The target was a bacterial DUF4303 domain-containing protein, with this sequence: MLRRCSLETEAVASLLMEVQPALTSAVSTGAREHVARLQAQGIEFYGYALLPGEPFNIGNLVAVTNSEADIQVPPGDEEYFEYRFAVDEWAHWWHDELSAANALLAEANERFASLHTRNPDGFEMDEVEVAYSEGLLEAVVSGLYAAKTSGTFGDKEPFLVVWMSDSDAAIITESVSRLNLPAIADEFIAAF

Its binding site consisted mostly of loops, with some helix and strand, and mixed acidic side chains with aromatic and aliphatic ones.

The starting design was a helical minibinder of 63 residues: SKELREKLKEVFEALRRFLKSKYGRYVDVYDATDEDLREFRRLYIEEFGDDVDRVIRRIKKAR

The two are predicted to dock like this:
């Protein structure tokens, strides 16, 4: 038992070490190219998000944007925070913009499935599944961060987040803290 | 808000249980068909109200 768990942990760590640099690069490149296309089309946004699906199945990254014109309530309305910052309420959902990253995720998920058998009756991730999921999510956040630091968003400083609709709020607040100016991150976290 | 997130967590968990019961195994909520989501809505709209529709919209937007 202990030796098999240690071997699985090492195999998953090895998989992540192999996948994370490629995934970070693919996310960074995909976001940069997507934003360049949006800018060329004159499409404005104050927020740019990546949605990586469920913790049990990180994949099918979708890019989501929102603009000031999309917010249906004025500042000061009690729902303003929800419309401005809760990505699930945002207007523009861009599919197929992260295809290279999604191909890497699909391949990684197949390899993970060959290394680890998920309990078919369970709803909770075990420690190996958590480490795998968090490792993929770290690469997604790092990729968006790399896109930002390479100048993708210019001088506009949009709100950036890796968002999950599930109750796992850790990646949401962690990504907001990494990706945004402290004042913006503090405002979001205090209200979230 | 925290209260909204907790309510939506309950709806997602109910959807996972519904899909698992229907298919006999864990099914990613983003793999649910439109028919699955309509059936889920019919069964759970009284319990969760508008939060069912909020979850369904999020799933449809994301896939």
């Amino acid at each position: 038992m202990l030796r098999r768990c240690s071997l699985e942990t090492e195999a998953v760590a090895s998989l992540l070490m192999e996948v994370q640099p490629a995934l970070t690069s693919a996310v960074s490149t995909g976001a940069r190219e997507h934003v360049a296309r949006l800018q060329a089309q004159g499409i404005e946004f104050y927020g740019y998000a990546l949605l990586p699906g469920e913790p049990f199945n990180i994949g099918n990254l979708v890019a989501v944007t929102n603009s000031e014109a999309d917010i249906q309530v004025p500042p000061g309305d009690e729902e303003y925070f929800e419309y401005r910052f809760a990505v699930d309420e945002w207007a523009h959902w861009w599919h197929d913009e992260l295809s290279a990253a999604n191909a890497l995720l699909a391949e990684a998920n197949e390899r993970f499935a060959s290394l680890h058998t998920r309990n078919p009756d369970g709803f909770e991730m075990d420690e190996v599944e958590v480490a795998y999921s968090e490792g993929l999510l770290e690469a997604v956040v790092s990729g968006l961060y790399a896109a930002k630091t390479s100048g993708t968003f210019g001088d506009k400083e949009p709100f950036l987040v890796v968002w999950m609709s599930d109750s796992d709020a850790a990646i949401i607040t962690e990504s907001v803290s990494r990706l945004n100016l402290p004042a913006i991150a503090d405002e979001f976290i205090a209200a979230f | 808000s925290k209260e909204l997130r907790e309510k939506l967590k309950e709806v997602f968990e109910a959807l996972r249980r519904f899909l698992k019961s229907k298919y006999g195994r864990y099914v990613d909520v983003y793999d649910a068909t439109d028919e699955d989501l309509r059936e889920f809505r019919r069964l759970y709209i009284e319990e969760f109200g508008d939060d069912v529709d909020r979850v369904i919209r999020r799933i449809k937007k994301a896939r």

All structures and binding effects here were model predictions, and experiments might show something different. Each candidate was made from, and compared with, the best design so far, called the reference.

## Candidate 1: R17I

Arg17, in the binder's first helix, rested against the target's Phe123. Introducing R17I gave no real shift in predicted binding, and the starting design remained the reference. Isoleucine only grazed Phe123, while the binder's Lys9 gained a salt bridge to target Asp168. The two effects may have offset each other.

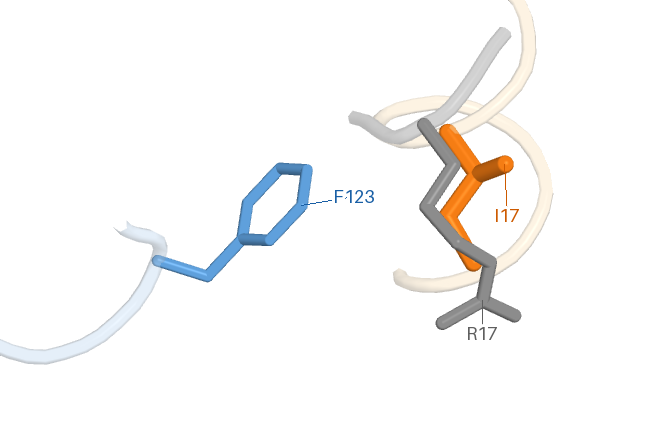
R17I beside target Phe123, with the old side chain in gray, the new one in orange and the target in blue. In every panel, a dashed line is a polar contact in that particular model; the description keeps to bonds found in a majority of the models.

## Candidate 2: K9E, R17N and Y30A

In the binder's first helix, Lys9 had no steady partner and Arg17 touched target Phe123, while its loop residue Tyr30 lay against target Gly53 and Glu54. The variant carrying K9E, R17N and Y30A was predicted to bind less tightly than the reference and was set aside. It could not be placed reliably on the target. Removing an aromatic ring or adding negative charge near an acidic site could have hurt, but neither was isolated.

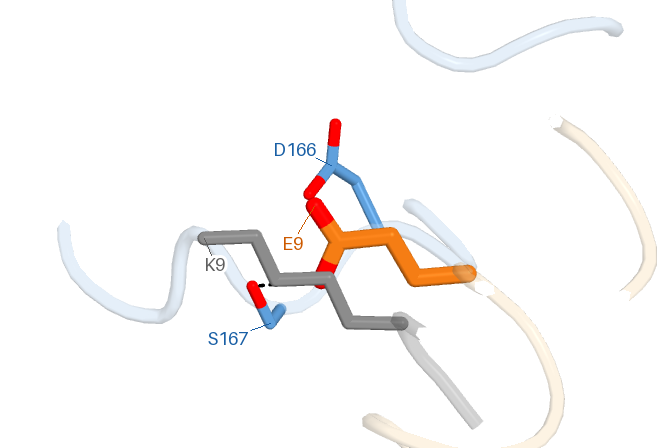
K9E with target Asp166 and Ser167.

## Candidate 3: R17D, Y30W and R54H

The binder's Arg17 touched target Phe123, Tyr30 met target Gly53 and Glu54, and Arg54, in the third helix, formed a salt bridge with target Glu89. The computed outcome of R17D, Y30W and R54H was a loss of binding, so the reference stood. No dependable bound structure emerged. Reduced positive charge and the bulkier tryptophan were both plausible causes.

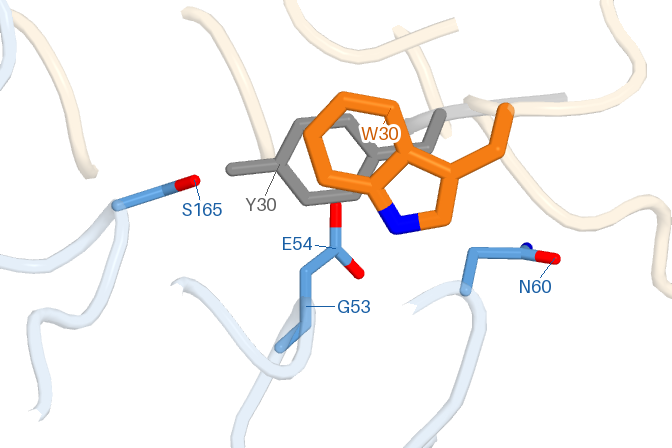
Y30W with target Gly53, Glu54, Asn60 and Ser165.

## Candidate 4: R16E

From the binder's first helix, Arg16 formed salt bridges with the target's Glu54 and Asp166 and leaned on its Phe123. For predicted engagement of the target, R16E was a loss, and it was dropped. The binder's placement became uncertain, probably because a carboxylate now faced the acids that arginine had attracted.

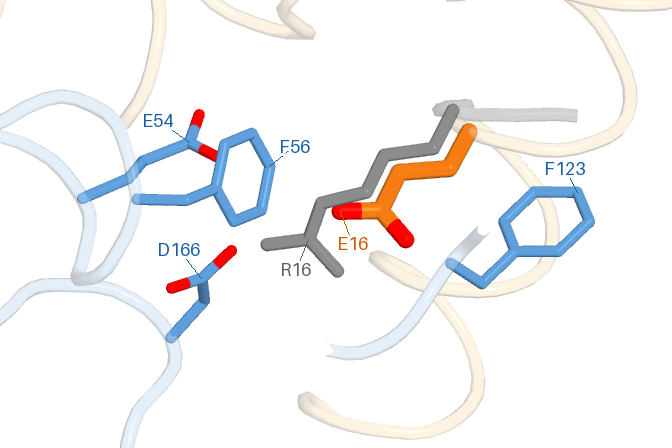
R16E with target Glu54, Phe56, Phe123 and Asp166.

## Candidate 5: R16K, Y26I and A62D

The binder's Arg16 bridged target Glu54 and Asp166, and its loop residue Tyr26 lay on target Phe56 and Arg118. Ala62, in its third helix, brushed target Val62, Trp93 and His95. Modelled binding with R16K, Y26I and A62D worsened sharply, leaving the reference in place. With no reliable complex, the cause stayed open. Lysine kept the charge but lacked arginine's broad hydrogen-bonding group, isoleucine removed a ring, and aspartate brought charge to a largely nonpolar patch.

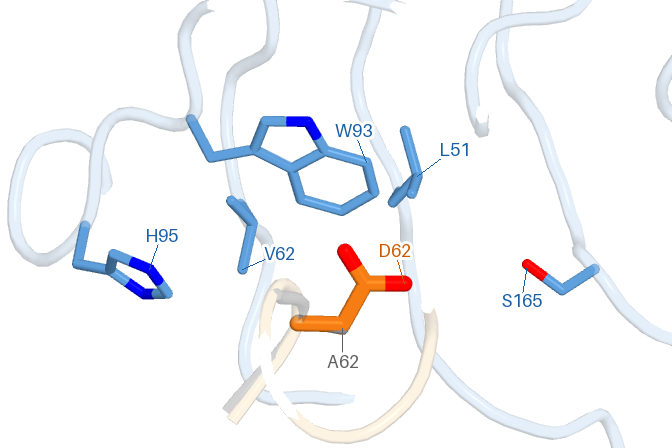
A62D, laid onto the earlier design's pose, with target Leu51, Val62, Trp93 and His95.

## Candidate 6: K20V, A62F and R63Y

Lys20, in the binder's first helix, paired with target Asp121 and touched Phe123. At the binder's far end, Ala62 skimmed target Val62, Trp93 and His95, and the backbone of Arg63 hydrogen-bonded to that histidine. The expected effect of K20V, A62F and R63Y was that binding got neither stronger nor weaker, and none was kept.

Phe62 settled against target Leu51, Gly53, Val62 and Trp93, but Val20 scarcely reached target Pro120 and Asp121, and Tyr63 only grazed His95. Better packing at one position may have been cancelled by losses at the others.

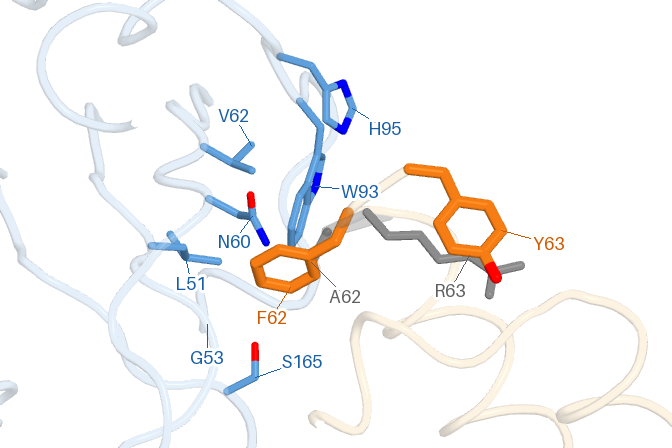
A62F and R63Y with target Leu51, Gly53, Val62, Trp93 and His95.

## Candidate 7: K20L

The binder's Lys20 lay against target Asp121 and Phe123, forming a salt bridge with the former. Introducing K20L brought an improvement in predicted binding, and this candidate became the reference. Leucine gave up the salt bridge but stayed on Phe123. Elsewhere, binder Arg16 gained packing against target Phe56, and binder Asp28 picked up packing on target Glu54 as Val29 lost it. A nonpolar side chain long enough to reach the aromatic ring may have been worth more than the charge pair.

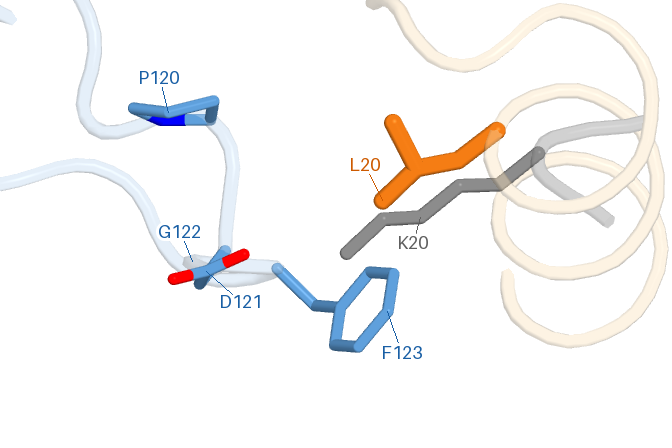
K20L with target Pro120, Asp121, Gly122 and Phe123.

## Candidate 8: V29L

The binder's loop residue Val29 hydrogen-bonded through its backbone to target Glu54. Taken alone, V29L was predicted to leave binding about as tight as in the reference, and it was not adopted. Leucine kept that bond and added packing on Glu54, while binder Glu6 came near the like-charged target Asp168. A contact made through the backbone probably depended little on which aliphatic side chain was present.

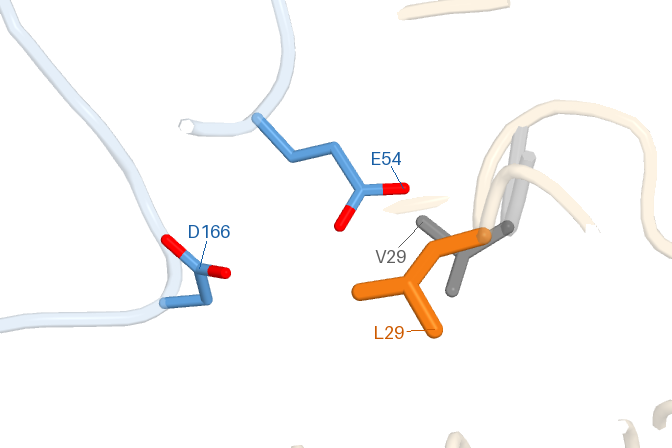
V29L with target Glu54 and Asp166.

## Candidate 9: R16Y

In the reference, binder Arg16 paired with the target's Glu54 and Asp166 and rested on its Phe56. The modelled outcome of R16Y was a large loss of binding, so arginine stayed. No trustworthy bound arrangement was found. Despite the aromatic neighbours, a neutral ring apparently could not replace the salt bridges.

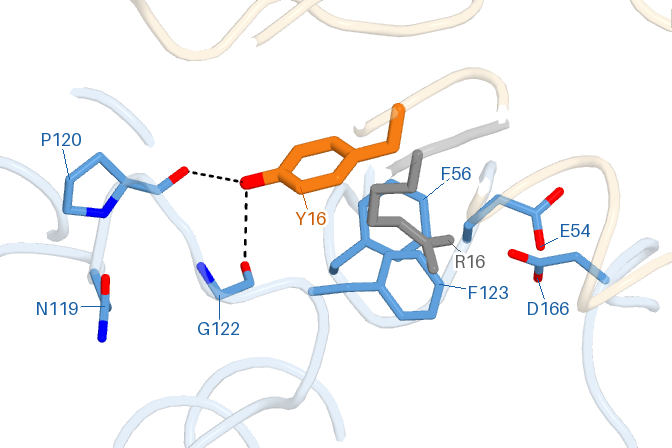
R16Y with target Glu54, Phe56, Phe123 and Asp166.

## Candidate 10: Y30E

The binder's Tyr30 lay against target Gly53. For computed engagement of the target, Y30E was a loss, and it was discarded. Glutamate made only glancing contact with target Gly53 and Asn60. Binder Asp28 lost its packing on target Glu54, although binder Arg5 gained some on target Ser167. A flat ring probably covered the exposed glycine backbone better than a carboxylate, which may also have been repelled by Glu54.

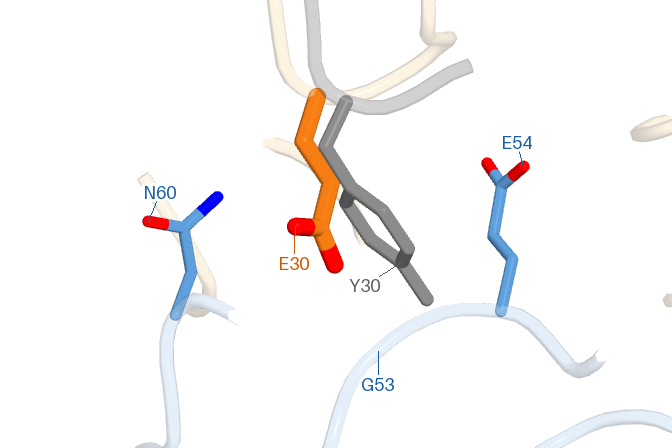
Y30E with target Gly53, Glu54 and Asn60.

## Candidate 11: L4V, R16L and R17E

Along the binder's first helix, Leu4 brushed target Glu82, Arg16 engaged target Glu54, Asp166 and Phe56, and Arg17 touched target Phe123. The predicted effect of L4V, R16L and R17E was that binding got much weaker, and the reference was retained. The complex could not be modelled with confidence. Losing Arg16 was the likeliest cause, given the single changes at that position, though the other changes may have contributed.

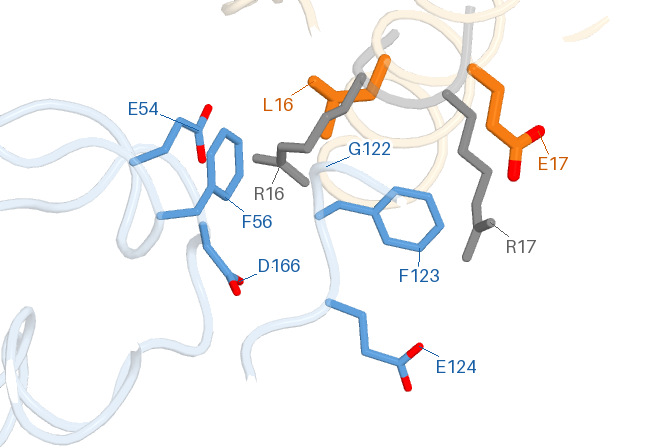
R16L and R17E with target Glu54, Phe56, Phe123, Glu124 and Asp166.

## Candidate 12: K61E

Lys61, in the binder's third helix, hydrogen-bonded to the backbone of target Asp88 and Trp90 and lay along Trp93, while its own backbone bonded to target His95. Introducing K61E produced a steep decline in predicted binding, and it was rejected. The binder had no well-defined position afterwards. Backbone carbonyls favor a positive hydrogen-bond donor, so glutamate probably lost those bonds while adding repulsion from nearby acids.

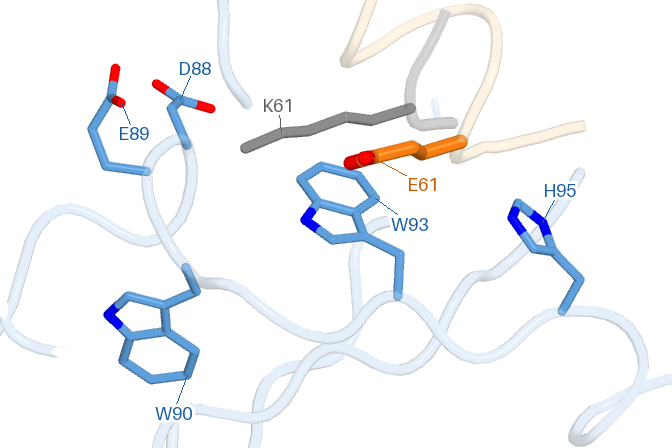
K61E with target Asp88, Glu89, Trp90, Trp93 and His95.

## Candidate 13: A62Y

The binder's small Ala62 made only light contact with target Val62, Trp93 and His95. The computed outcome of A62Y was a gain in binding, and it joined K20L in the reference.

Tyrosine packed against the target's Leu51, Gly53, Asn60, Val62 and Trp93. It hydrogen-bonded to the backbone of Gly53 and Asn60, and through its own backbone to His95. Binder Phe12 meanwhile lost its packing on target Ser165. The ring seemed to fill space that alanine had left empty, with a hydroxyl to anchor it.

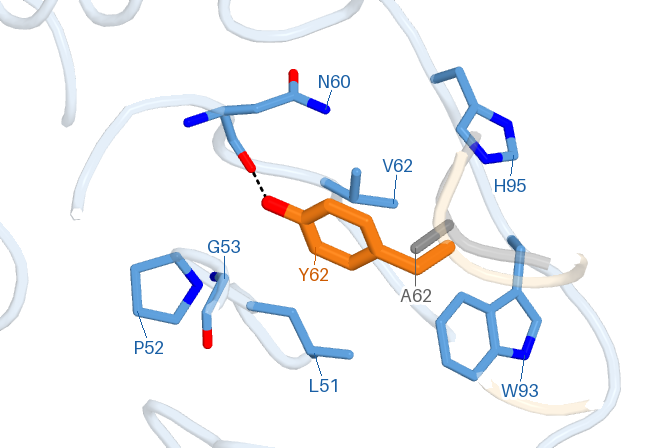
A62Y with target Leu51, Gly53, Asn60, Val62, Trp93 and His95.

## Candidate 14: K9Q

In this reference, binder Lys9 formed a salt bridge with target Asp168. Taken alone, K9Q was predicted to loosen binding, so the reference stood. Glutamine only skimmed target Asp166, Ser167 and Asp168. Binder Phe12 regained packing on target Ser165, and binder Tyr26 lost it on target Asn57. The missing charge pair was the simplest explanation.

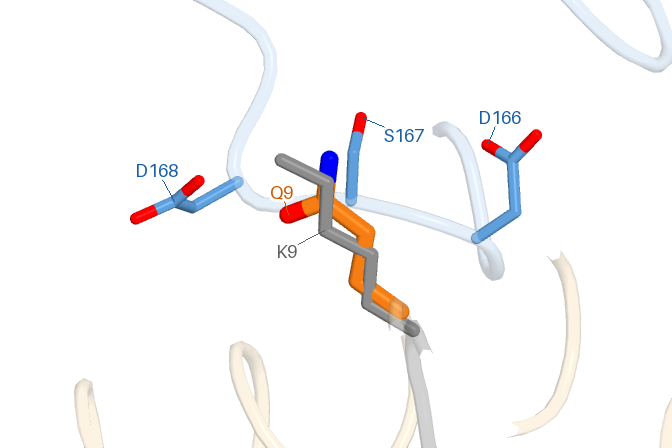
K9Q with target Asp166, Ser167 and Asp168.

## Candidate 15: K9Q, F12R and K61R

In the binder's first helix, Lys9 paired with target Asp168 and Phe12 rested on target Asp166. Binder Lys61 engaged the target's Asp88 backbone, Trp93 and His95. For predicted engagement of the target, combining K9Q, F12R and K61R was a large improvement, and all three entered the reference.

Arg12 formed salt bridges with target Glu54 and Asp166 and touched Ser165. Arg61 hydrogen-bonded to the backbone of target Trp90 and Ala91, keeping the Trp93 and His95 contacts. Gln9 lay against target Asp166 and Ser167, while binder Arg5 took over the salt bridge to Asp168. The binder's Tyr26 and Val29 lost hydrogen bonds to Glu54.

Since K9Q alone had been unfavorable, the gain probably involved one or both arginines. Replacing a nonpolar ring with a cation between acids made chemical sense, but neither F12R nor K61R was tested separately.

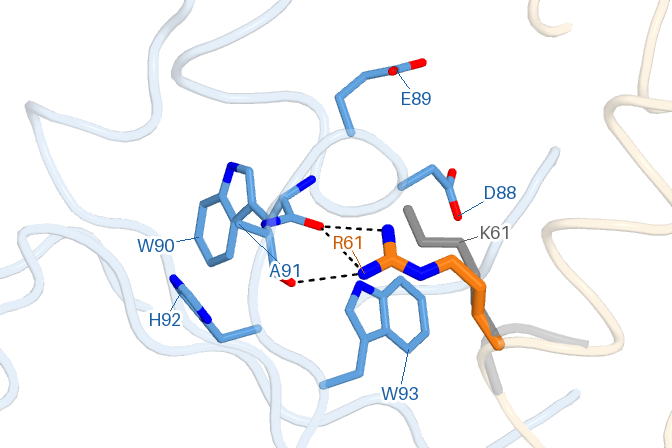
K61R with target Asp88, Trp90, Ala91 and Trp93.

## Candidate 16: R25K

The binder's loop residue Arg25 had no lasting contact with the target. Modelled binding with R25K held, and the reference was unchanged. Lysine found no partner either, although binder Leu20 lost packing on target Asp121. A swap that preserved charge outside the contact surface presumably mattered little.

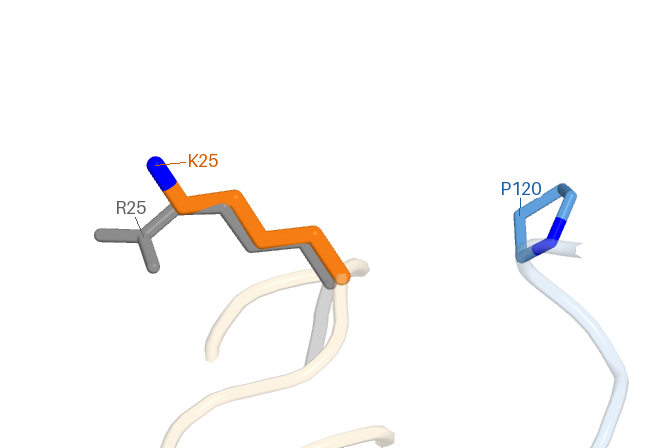
R25K with target Pro120.

## The resulting design

Candidate 15 was the best overall, carrying K9Q, F12R, K20L, K61R and A62Y: SKELREKLQEVREALRRFLLSKYGRYVDVYDATDEDLREFRRLYIEEFGDDVDRVIRRIKRYR

It was predicted to bind far better than the starting design, and its interface was modelled with confidence.

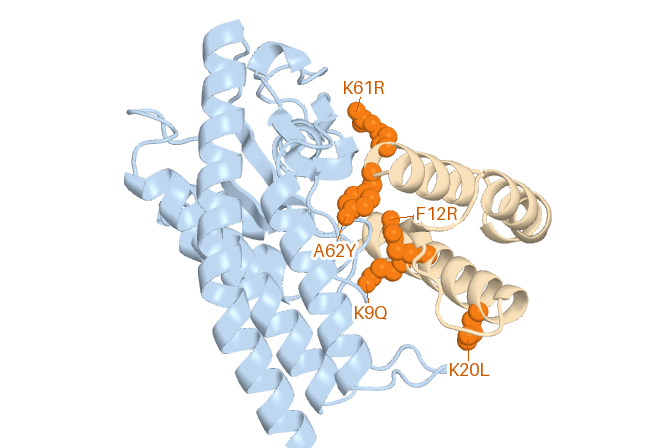
The whole final complex, with the target in pale blue, the binder in pale orange and side chains that differ from the start as orange spheres.

## What the target wanted

The predictions favored positive charge facing the target's acids: binder Arg12 and Arg16 at the Glu54 and Asp166 patch, Arg5 at Asp168, and Arg58 at Asp88, Glu89 and Asp166. At binder position 61, they favored lysine or arginine, able to lie along target Trp93 and donate hydrogen bonds to the nearby backbone.

They also favored well-fitted packing: tyrosine at binder position 62 against target Leu51, Gly53, Asn60 and Val62, leucine at 20 against target Phe123, and tyrosine at 30 over target Gly53. Binder Tyr26 covered target Phe56 and Arg118 but was never changed alone, while positions 17, 25 and 29 tolerated the single changes tried.

The predictions argued against replacing binder Arg16, leaving target Asp168 without a basic partner, and adding acids to the binding face, most clearly at binder positions 16, 30 and 61.